Interviewer: What surface does this minibinder cover on its target, a transglycosylase SLT domain-containing protein from Actinomycetes?

The target: MSVSHQSLTGRVVESVAPTDPREIAMTLLPSYGWDSTQFSCLDQLYISESNWNPFATNASSGAYGIPQALPGKKMAAAGADWQTNPATQIEWGLDYIVSSYGTPCSAWSFKQGNDWY

The starting binder: QELSDAELYRRELRERRARLRVKIAIIRERIRAAEARGDPDDEVREAPGKPEEGDADDPEVAALMMMPLSLRQLRRRLRLNKRLLRRVRRKLQ

Modelled complex:
């Protein structure tokens, strides 16, 4: 800061700084009908997969990004910017959870029992 | 030889459509079986049998084949997967 700039502080430059992937997910969850309980499960799942890092790469399998898509290019179905944009990755990941598990808590439970999802 | 961003987008979207169709087929079969048995809506039941190795190559399909689900849950999953499929179809044309 300081900044960051004379524009004040202050200016909201920091508030336009990178959007927290967790906040992106929280913004998207209501459209799936999911509440804070489901977010807590999603949080645990994505911490275990990538620690919410959109650049996380599993060198052995090639799984990529916040949801650890395998292969990572599957996320291109959600947007061309899938390699760098956490919103694109999360949109893909939530649709994957809906279609395969129904809810984040089901996905987290499955991951805990099987060590994959 | 490399796909452009637009070509990759459409290819992966077609792959997503194909996977959704497979998931829907599995869900429909599980619903038919549960209805044939007369299962109560809330009785949780595992999929019959273990996934064949070839059938379970795709984790998305394998998880669905392994999960214990009730008839109510299966019907909800069917609706959700159909909605996703309609969205994918709209994006493709």
């Amino acid at each position: 800061m300081s900044v960051s700039h004379q524009s004040l502080t202050g200016r909201v430059v920091e508030s336009v700084a990178p959007t927290d992937p967790r906040e992106i997910a929280m913004t998207l969850l209501p459209s799936y009908g999911w509440d804070s309980t489901q977010f807590s499960c999603l949080d645990q799942l994505y911490i275990s997969e990538s620690n919410w890092n959109p650049f996380a790469t599993n060198a052995s399998s090639g799984a990529y990004g916040i949801p650890q898509a395998l292969p990572g290019k599957k996320m291109a179905a959600a947007g061309a910017d899938w390699q760098t944009n956490p919103a694109t990755q999360i949109e893909w990941g939530l649709d994957y959870i809906v279609s395969s598990y129904g809810t984040p808590c089901s996905a987290w439970s499955f991951k805990q029992g099987n060590d994959w999802y | 030889q490399e796909l452009s961003d637009a070509e990759l987008y459409r290819r992966e979207l077609r792959e997503r459509r194909a996977r959704l169709r497979v998931k829907i087929a599995i869900i429909r079969e599980r619903i038919r079986a549960a209805e044939a048995r007369g299962d109560p809506d809330d009785e949780v039941r595992e999929a019959p049998g273990k996934p064949e190795e070839g059938d379970a190559d795709d984790p998305e399909v394998a998880a669905l084949m392994m999960m214990p689900l009730s008839l109510r849950q299966l019907r909800r999953r069917l609706r959700l997967n159909k909605r996703l499929l309609r969205r994918v179809r709209r994006k493709l044309q």

Designer: A mostly helical one. The binder's first helix lies along target Lys73 to Ala80, its second meets the aromatics Tyr96, Tyr101, Phe110 and Trp116, and its third follows Asp95 to Gly102. Every structure and change in binding here is computed, not measured.

Interviewer: Binder Asn81 to His: good idea or bad for binding?

Designer: Bad; predicted binding drops sharply. This third-helix position keeps its hydrogen bond to target Ser99's backbone, but binder Lys23 loses its bond to Ser100, and Glu60 its salt bridge to Lys74. The larger ring may unsettle the fit.

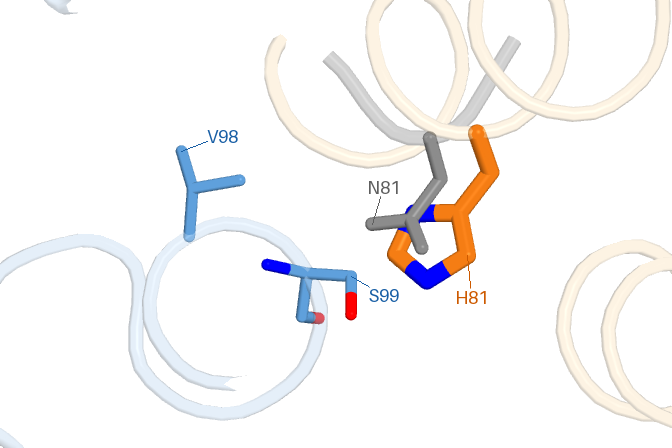
Asn81 to His by target Val98 and Ser99, with the old side chain gray, the new orange and the target blue. Dashes in these pictures mark polar contacts in a single prediction; a bond that most other predictions lack is treated as absent in the text.

Interviewer: Could Glu12 to Ala, in the first helix, tighten the hold?

Designer: No, the predicted hold stays similar. Alanine gives up packing on target Lys73 and Lys74 but still meets Ala76 and Ala77, so the acid seems dispensable.

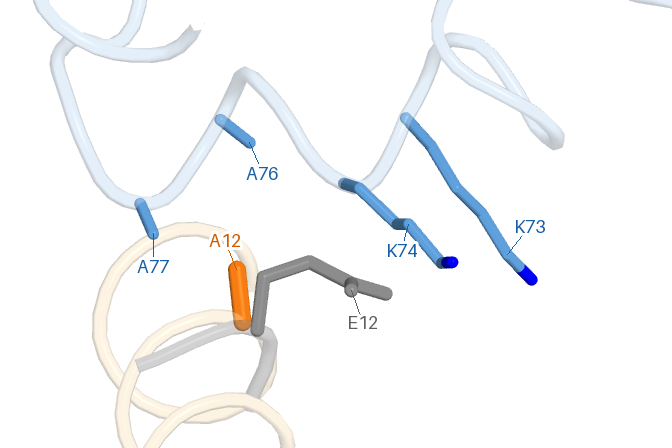
Glu12 to Ala by target Lys73, Lys74, Ala76 and Ala77.

Interviewer: Is complex formation favoured by Glu12 to Phe?

Designer: Disfavoured, in the prediction. The ring touches both target lysines but leaves Ala76, and binder Asp58 loses its salt bridge to Lys74. Bulk probably fits poorly here.

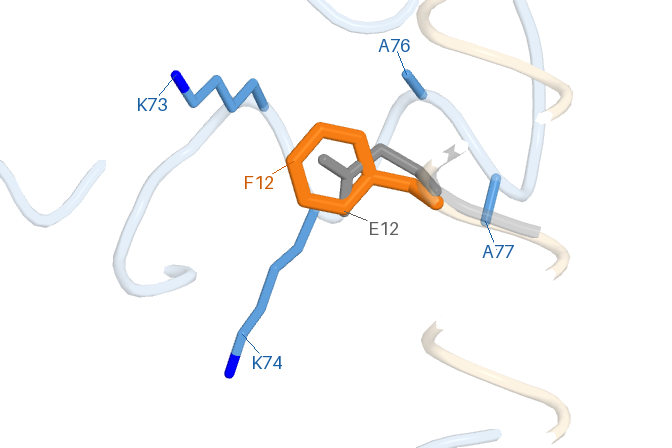
Glu12 to Phe by target Lys73, Lys74 and Ala77.

Interviewer: Arg16 to Gln with Lys23 to Arg: a good idea?

Designer: No, expected binding falls steeply. These first-helix residues originally pair with target Asp95 and hydrogen-bond to Ser99 and Ser100, respectively. The mutant has no reliable placement, and I can't single out either mutation.

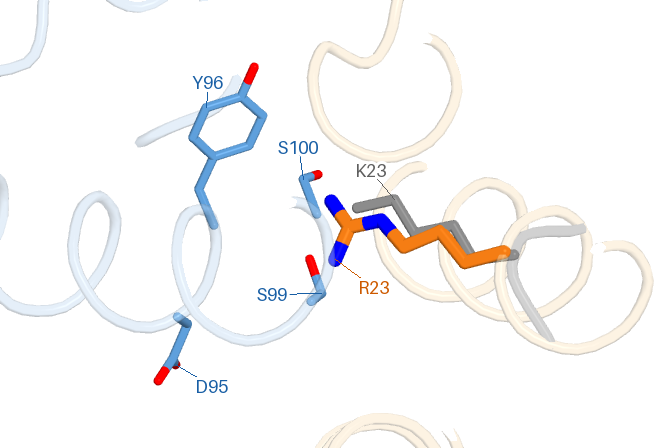
Lys23 to Arg, overlaid on the incumbent's pose, by target Ser99 and Ser100.

Interviewer: Could Arg16 to Ile alone give a firmer grip?

Designer: No, the modelled grip is much looser. The salt bridge to target Asp95 goes, and isoleucine only grazes Ala77, apparently gaining little in exchange.

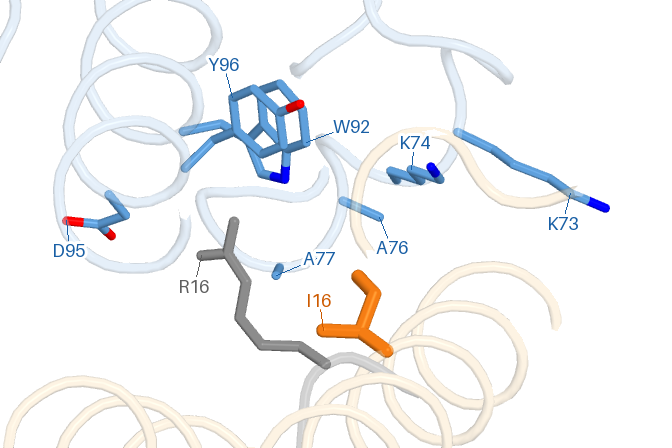
Arg16 to Ile by target Ala77 and Asp95.

Interviewer: Do Lys23 to Leu and Met67 to Pro favour the complex?

Designer: They are predicted to disfavour it strongly. Leucine touches target Ser99 but cannot make lysine's hydrogen bonds. Proline, in the loop after the second helix, loses methionine's contact with Tyr101 and Phe110. The binder shifts, and either mutation could be responsible.

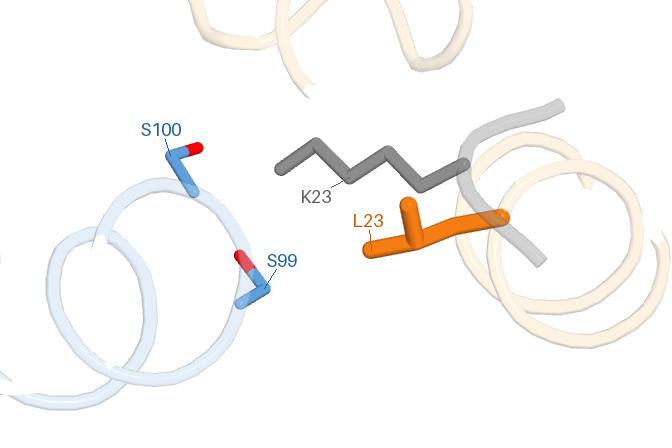
Lys23 to Leu by target Ser99 and Ser100.

Interviewer: Glu12 to Arg with Asp58 to Ser: good or bad?

Designer: Bad, with a large predicted drop. Arginine hydrogen-bonds to target Lys73's backbone but brings positive charge beside that lysine. Serine, in the loop before the second helix, forfeits the salt bridge to Lys74.

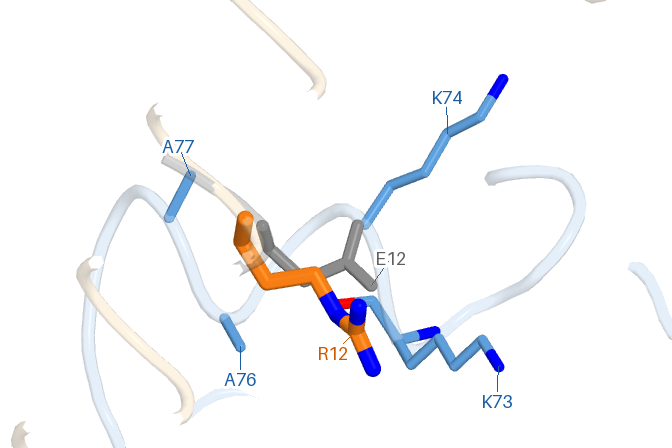
Glu12 to Arg by target Lys73 and Lys74.

Interviewer: Could Leu8 to Glu and Lys23 to Tyr strengthen the hold?

Designer: No, the computed hold is far weaker. First-helix Leu8 normally rests on target Ala76, and Lys23 bonds to the two serines. This mutant has no dependable docking position, so its contacts offer no explanation.

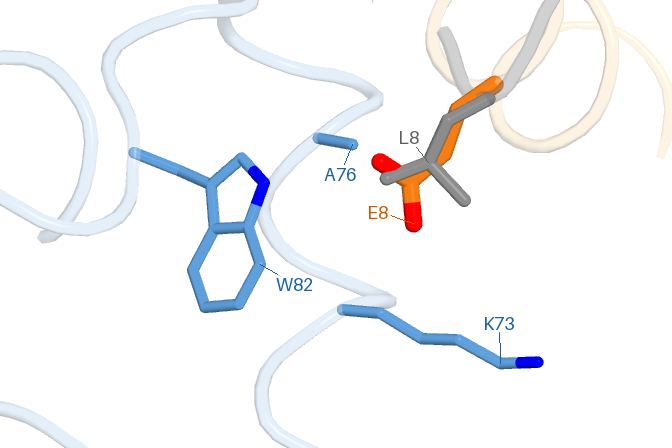
Leu8 to Glu by target Lys73, Ala76 and Trp82.

Interviewer: Is association favoured by Glu12 to Arg on its own?

Designer: It is strongly disfavoured in the model, even with binder Asp58 intact. Arginine again sits near target Lys73, suggesting that repulsion, perhaps along with size, is the problem.

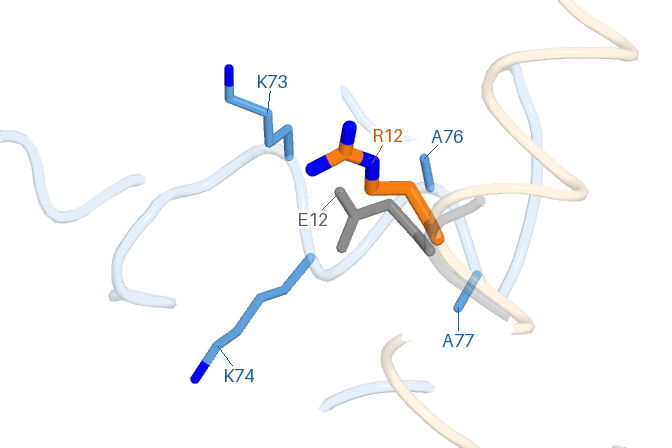
Glu12 to Arg by target Lys73, Ala76 and Ala77.

Interviewer: Arg45 to Gln plus Met67 to Ala: a good move?

Designer: No, predicted binding drops. Loop position 45 has no lasting target contact either way, while alanine loses touch with target Tyr101 and Phe110. That loss is the likelier cause, though it isn't isolated.

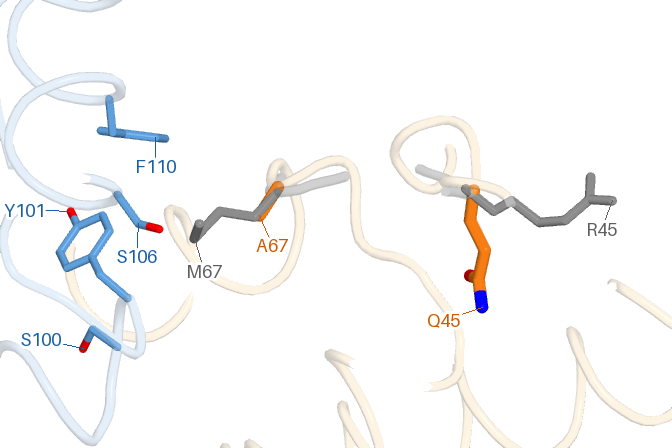
Met67 to Ala, made with Arg45 to Gln, by target Tyr101 and Phe110.

Interviewer: Could Glu12 to Ser make the grip tighter?

Designer: No, the expected grip is similar. Serine keeps contact with target Ala76 and Ala77, and trades packing on the lysines for a hydrogen bond to Lys73's backbone. Small residues seem tolerated here.

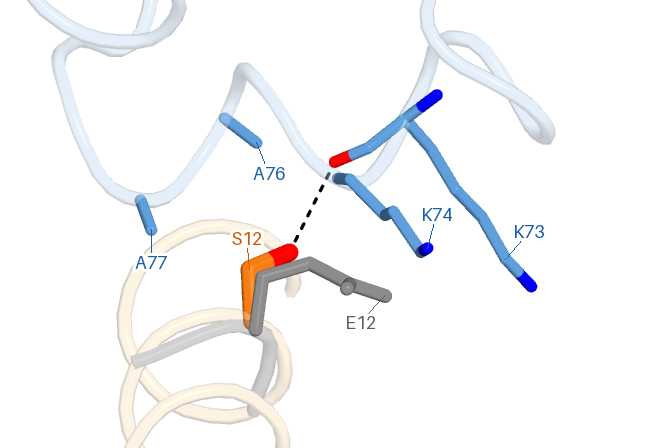
Glu12 to Ser by target Lys73, Ala76 and Ala77.

Interviewer: Does Pro59 to Leu favour or disfavour the complex?

Designer: Neither, by prediction. At the start of the second helix, both nonpolar side chains rest against target Trp116.

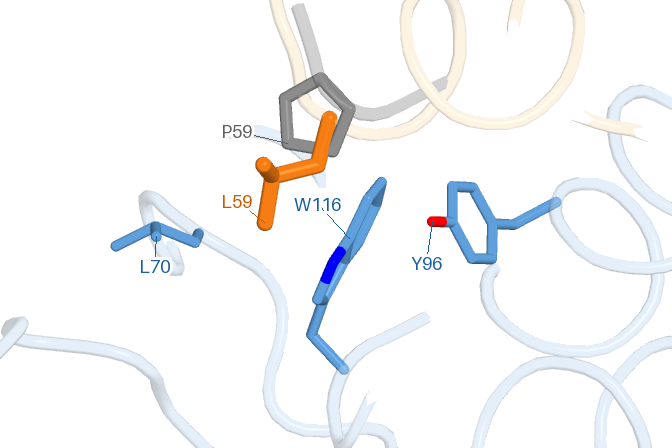
Pro59 to Leu by target Leu70, Tyr96 and Trp116.

Interviewer: Leu80 to Phe, in the third helix: good or bad?

Designer: Neither, really; computed binding holds steady. Both residues lean on target Val98, and the ring finds no additional partner.

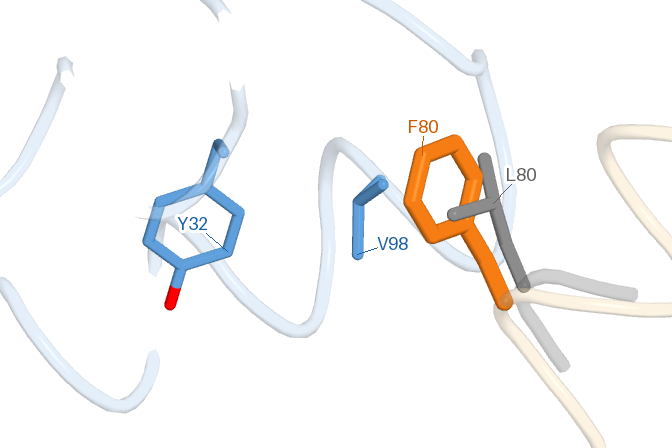
Leu80 to Phe by target Tyr32 and Val98.

Interviewer: Could Arg19 to Trp, in the first helix, tighten the hold?

Designer: Yes, the predicted hold is tighter, and this mutant becomes the incumbent. Arginine lies against target Lys74, like charge against like. Tryptophan makes no consistent contact in this model, so relief of repulsion may explain the gain. The second helix also adjusts: binder Pro59's backbone bonds to Tyr96, and Ala62 replaces Pro59 and Ala63 against Trp116.

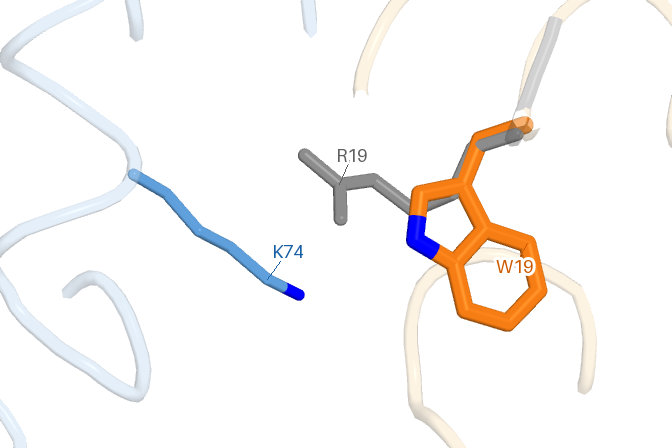
Arg19 to Trp by target Lys74.

Interviewer: On that incumbent, do Ala63 to Leu and Asn81 to His favour association?

Designer: They heavily disfavour it in the prediction. Second-helix Leu63 adds target Ser100 to its contacts with Tyr101 and Phe110, and His81 keeps the Ser99 bond. But binder Arg16 loses Asp95 and Lys23 loses Ser100. His81 already fares badly alone, so leucine's effect is unclear.

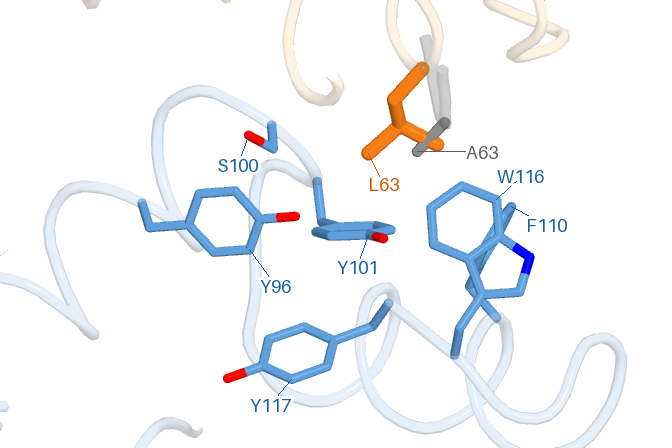
Ala63 to Leu by target Ser100, Tyr101 and Phe110.

Interviewer: Lys23 to Asp with Leu84 to Arg: good idea or bad?

Designer: Bad; expected binding plunges, and no trustworthy pose emerges. Aspartate shortens and reverses the charge of the residue bonding to the target serines. Arginine puts charge where third-helix Leu84 nestles against target Val98 and Ser99. Either might matter.

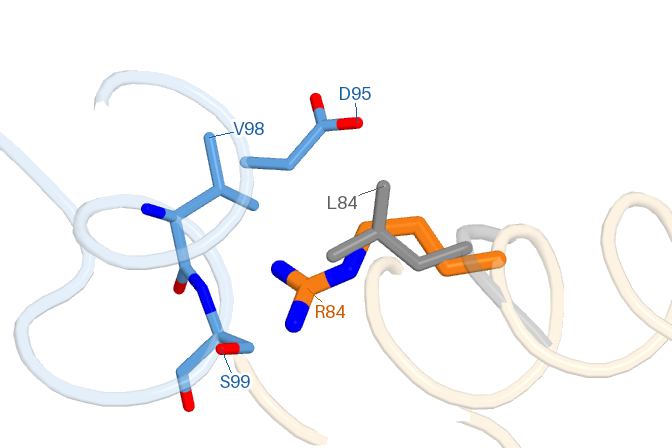
Leu84 to Arg, overlaid on the incumbent's pose, by target Val98 and Ser99.

Interviewer: Could Glu60 to Gln, in the second helix, improve the grip?

Designer: No, the modelled grip loosens greatly. Glutamine still lies on target Tyr96, but the salt bridge to Lys74 and a backbone hydrogen bond to Ser100 disappear. The shapes are so similar that charge probably makes the difference.

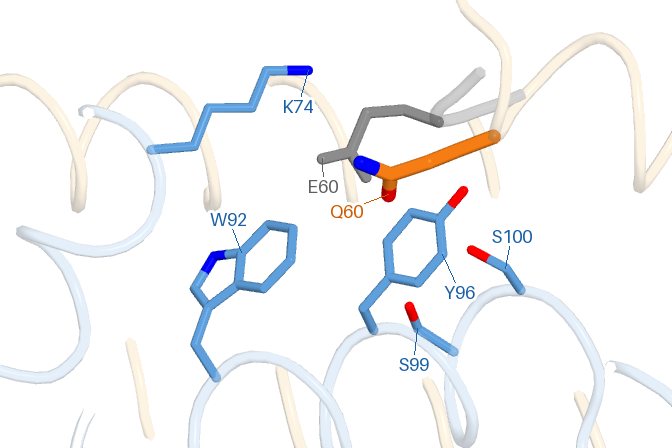
Glu60 to Gln by target Lys74, Tyr96 and Ser100.

Interviewer: Is the complex favoured by Arg16 to Val with Met67 to Gln?

Designer: Favoured, the prediction says, and both mutations join Trp19 in the incumbent. Valine gives up target Asp95 and rests on Lys74. Glutamine keeps methionine's contact with Tyr101 and Phe110, while its amide can hydrogen-bond to Ser100's backbone. The binder shifts, with its Tyr9 now bonding to Ala76's backbone. Neither mutation earns sole credit, but Arg16's salt bridge is evidently expendable in this setting.

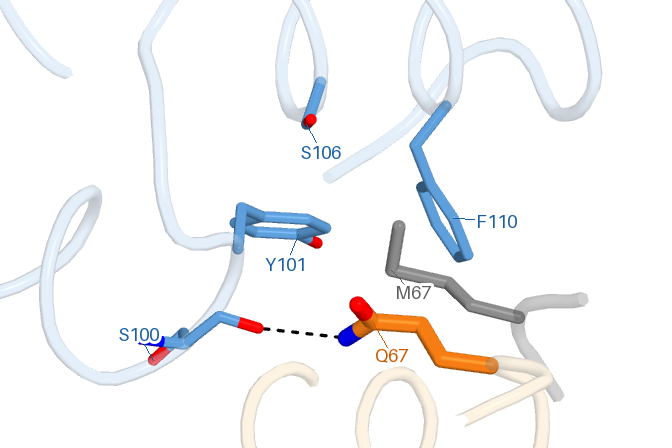
Met67 to Gln by target Ser100, Tyr101 and Phe110.

Interviewer: Met66 to Leu, in the second helix: good or bad?

Designer: Neither; predicted binding is about the same, so methionine stays. Both hydrophobic side chains cover target Phe110 and Trp116.

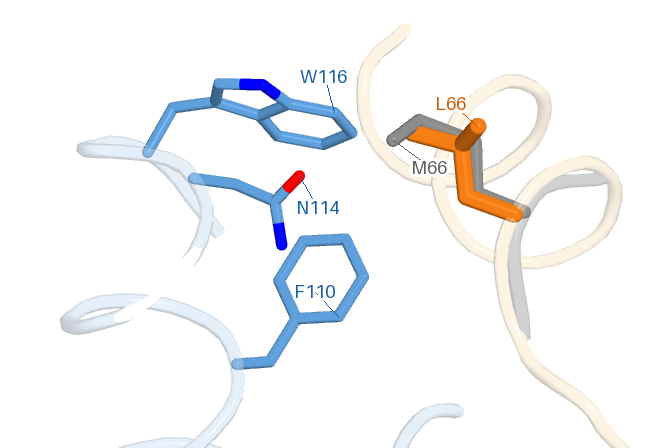
Met66 to Leu by target Phe110, Asn114 and Trp116.

Interviewer: Which design comes out best overall?

Designer: The one carrying Arg16 to Val, Arg19 to Trp and Met67 to Gln, predicted to bind better than the start. In its confidently modelled interface, Trp19 does lie against target Pro71, Lys73 and Lys74.

Its sequence: QELSDAELYRRELREVRAWLRVKIAIIRERIRAAEARGDPDDEVREAPGKPEEGDADDPEVAALMMQPLSLRQLRRRLRLNKRLLRRVRRKLQ

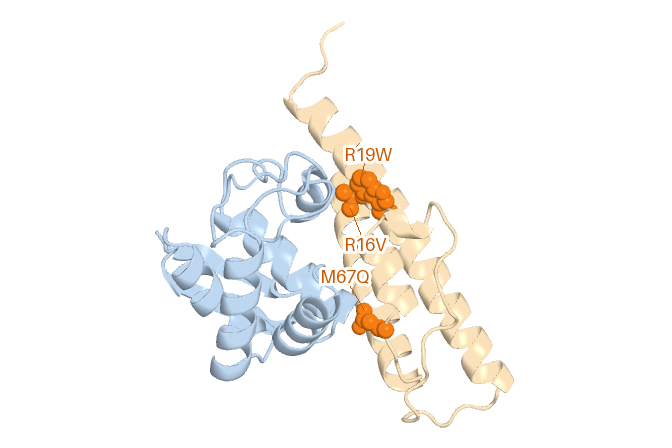
The final complex, with the target pale blue, the binder pale orange and the changed side chains as orange spheres.

Interviewer: So what does this target want from a binder?

Designer: Around target Lys73 and Lys74, the predictions favour acids at binder 58 and especially 60, an uncharged residue such as tryptophan at 19, and glutamate or something small at 12. They disfavour arginine at 12 and 19, and phenylalanine at 12. Valine suits 16 in the final combination, although isoleucine alone fares poorly in the starting design.

The target's aromatic patch takes nonpolar residues at binder 59, 63 and 66, and at 67 a side chain long enough to reach it, such as glutamine. Along target Val98 to Tyr101, the best model has hydrophobic contact from binder 80 and hydrogen bonds from Lys23, Gln67, Arg77 and Asn81, while Arg87 pairs with Asp95. The predictions favour avoiding histidine at 81 and keeping Lys23, though that lysine is only ever changed alongside another residue.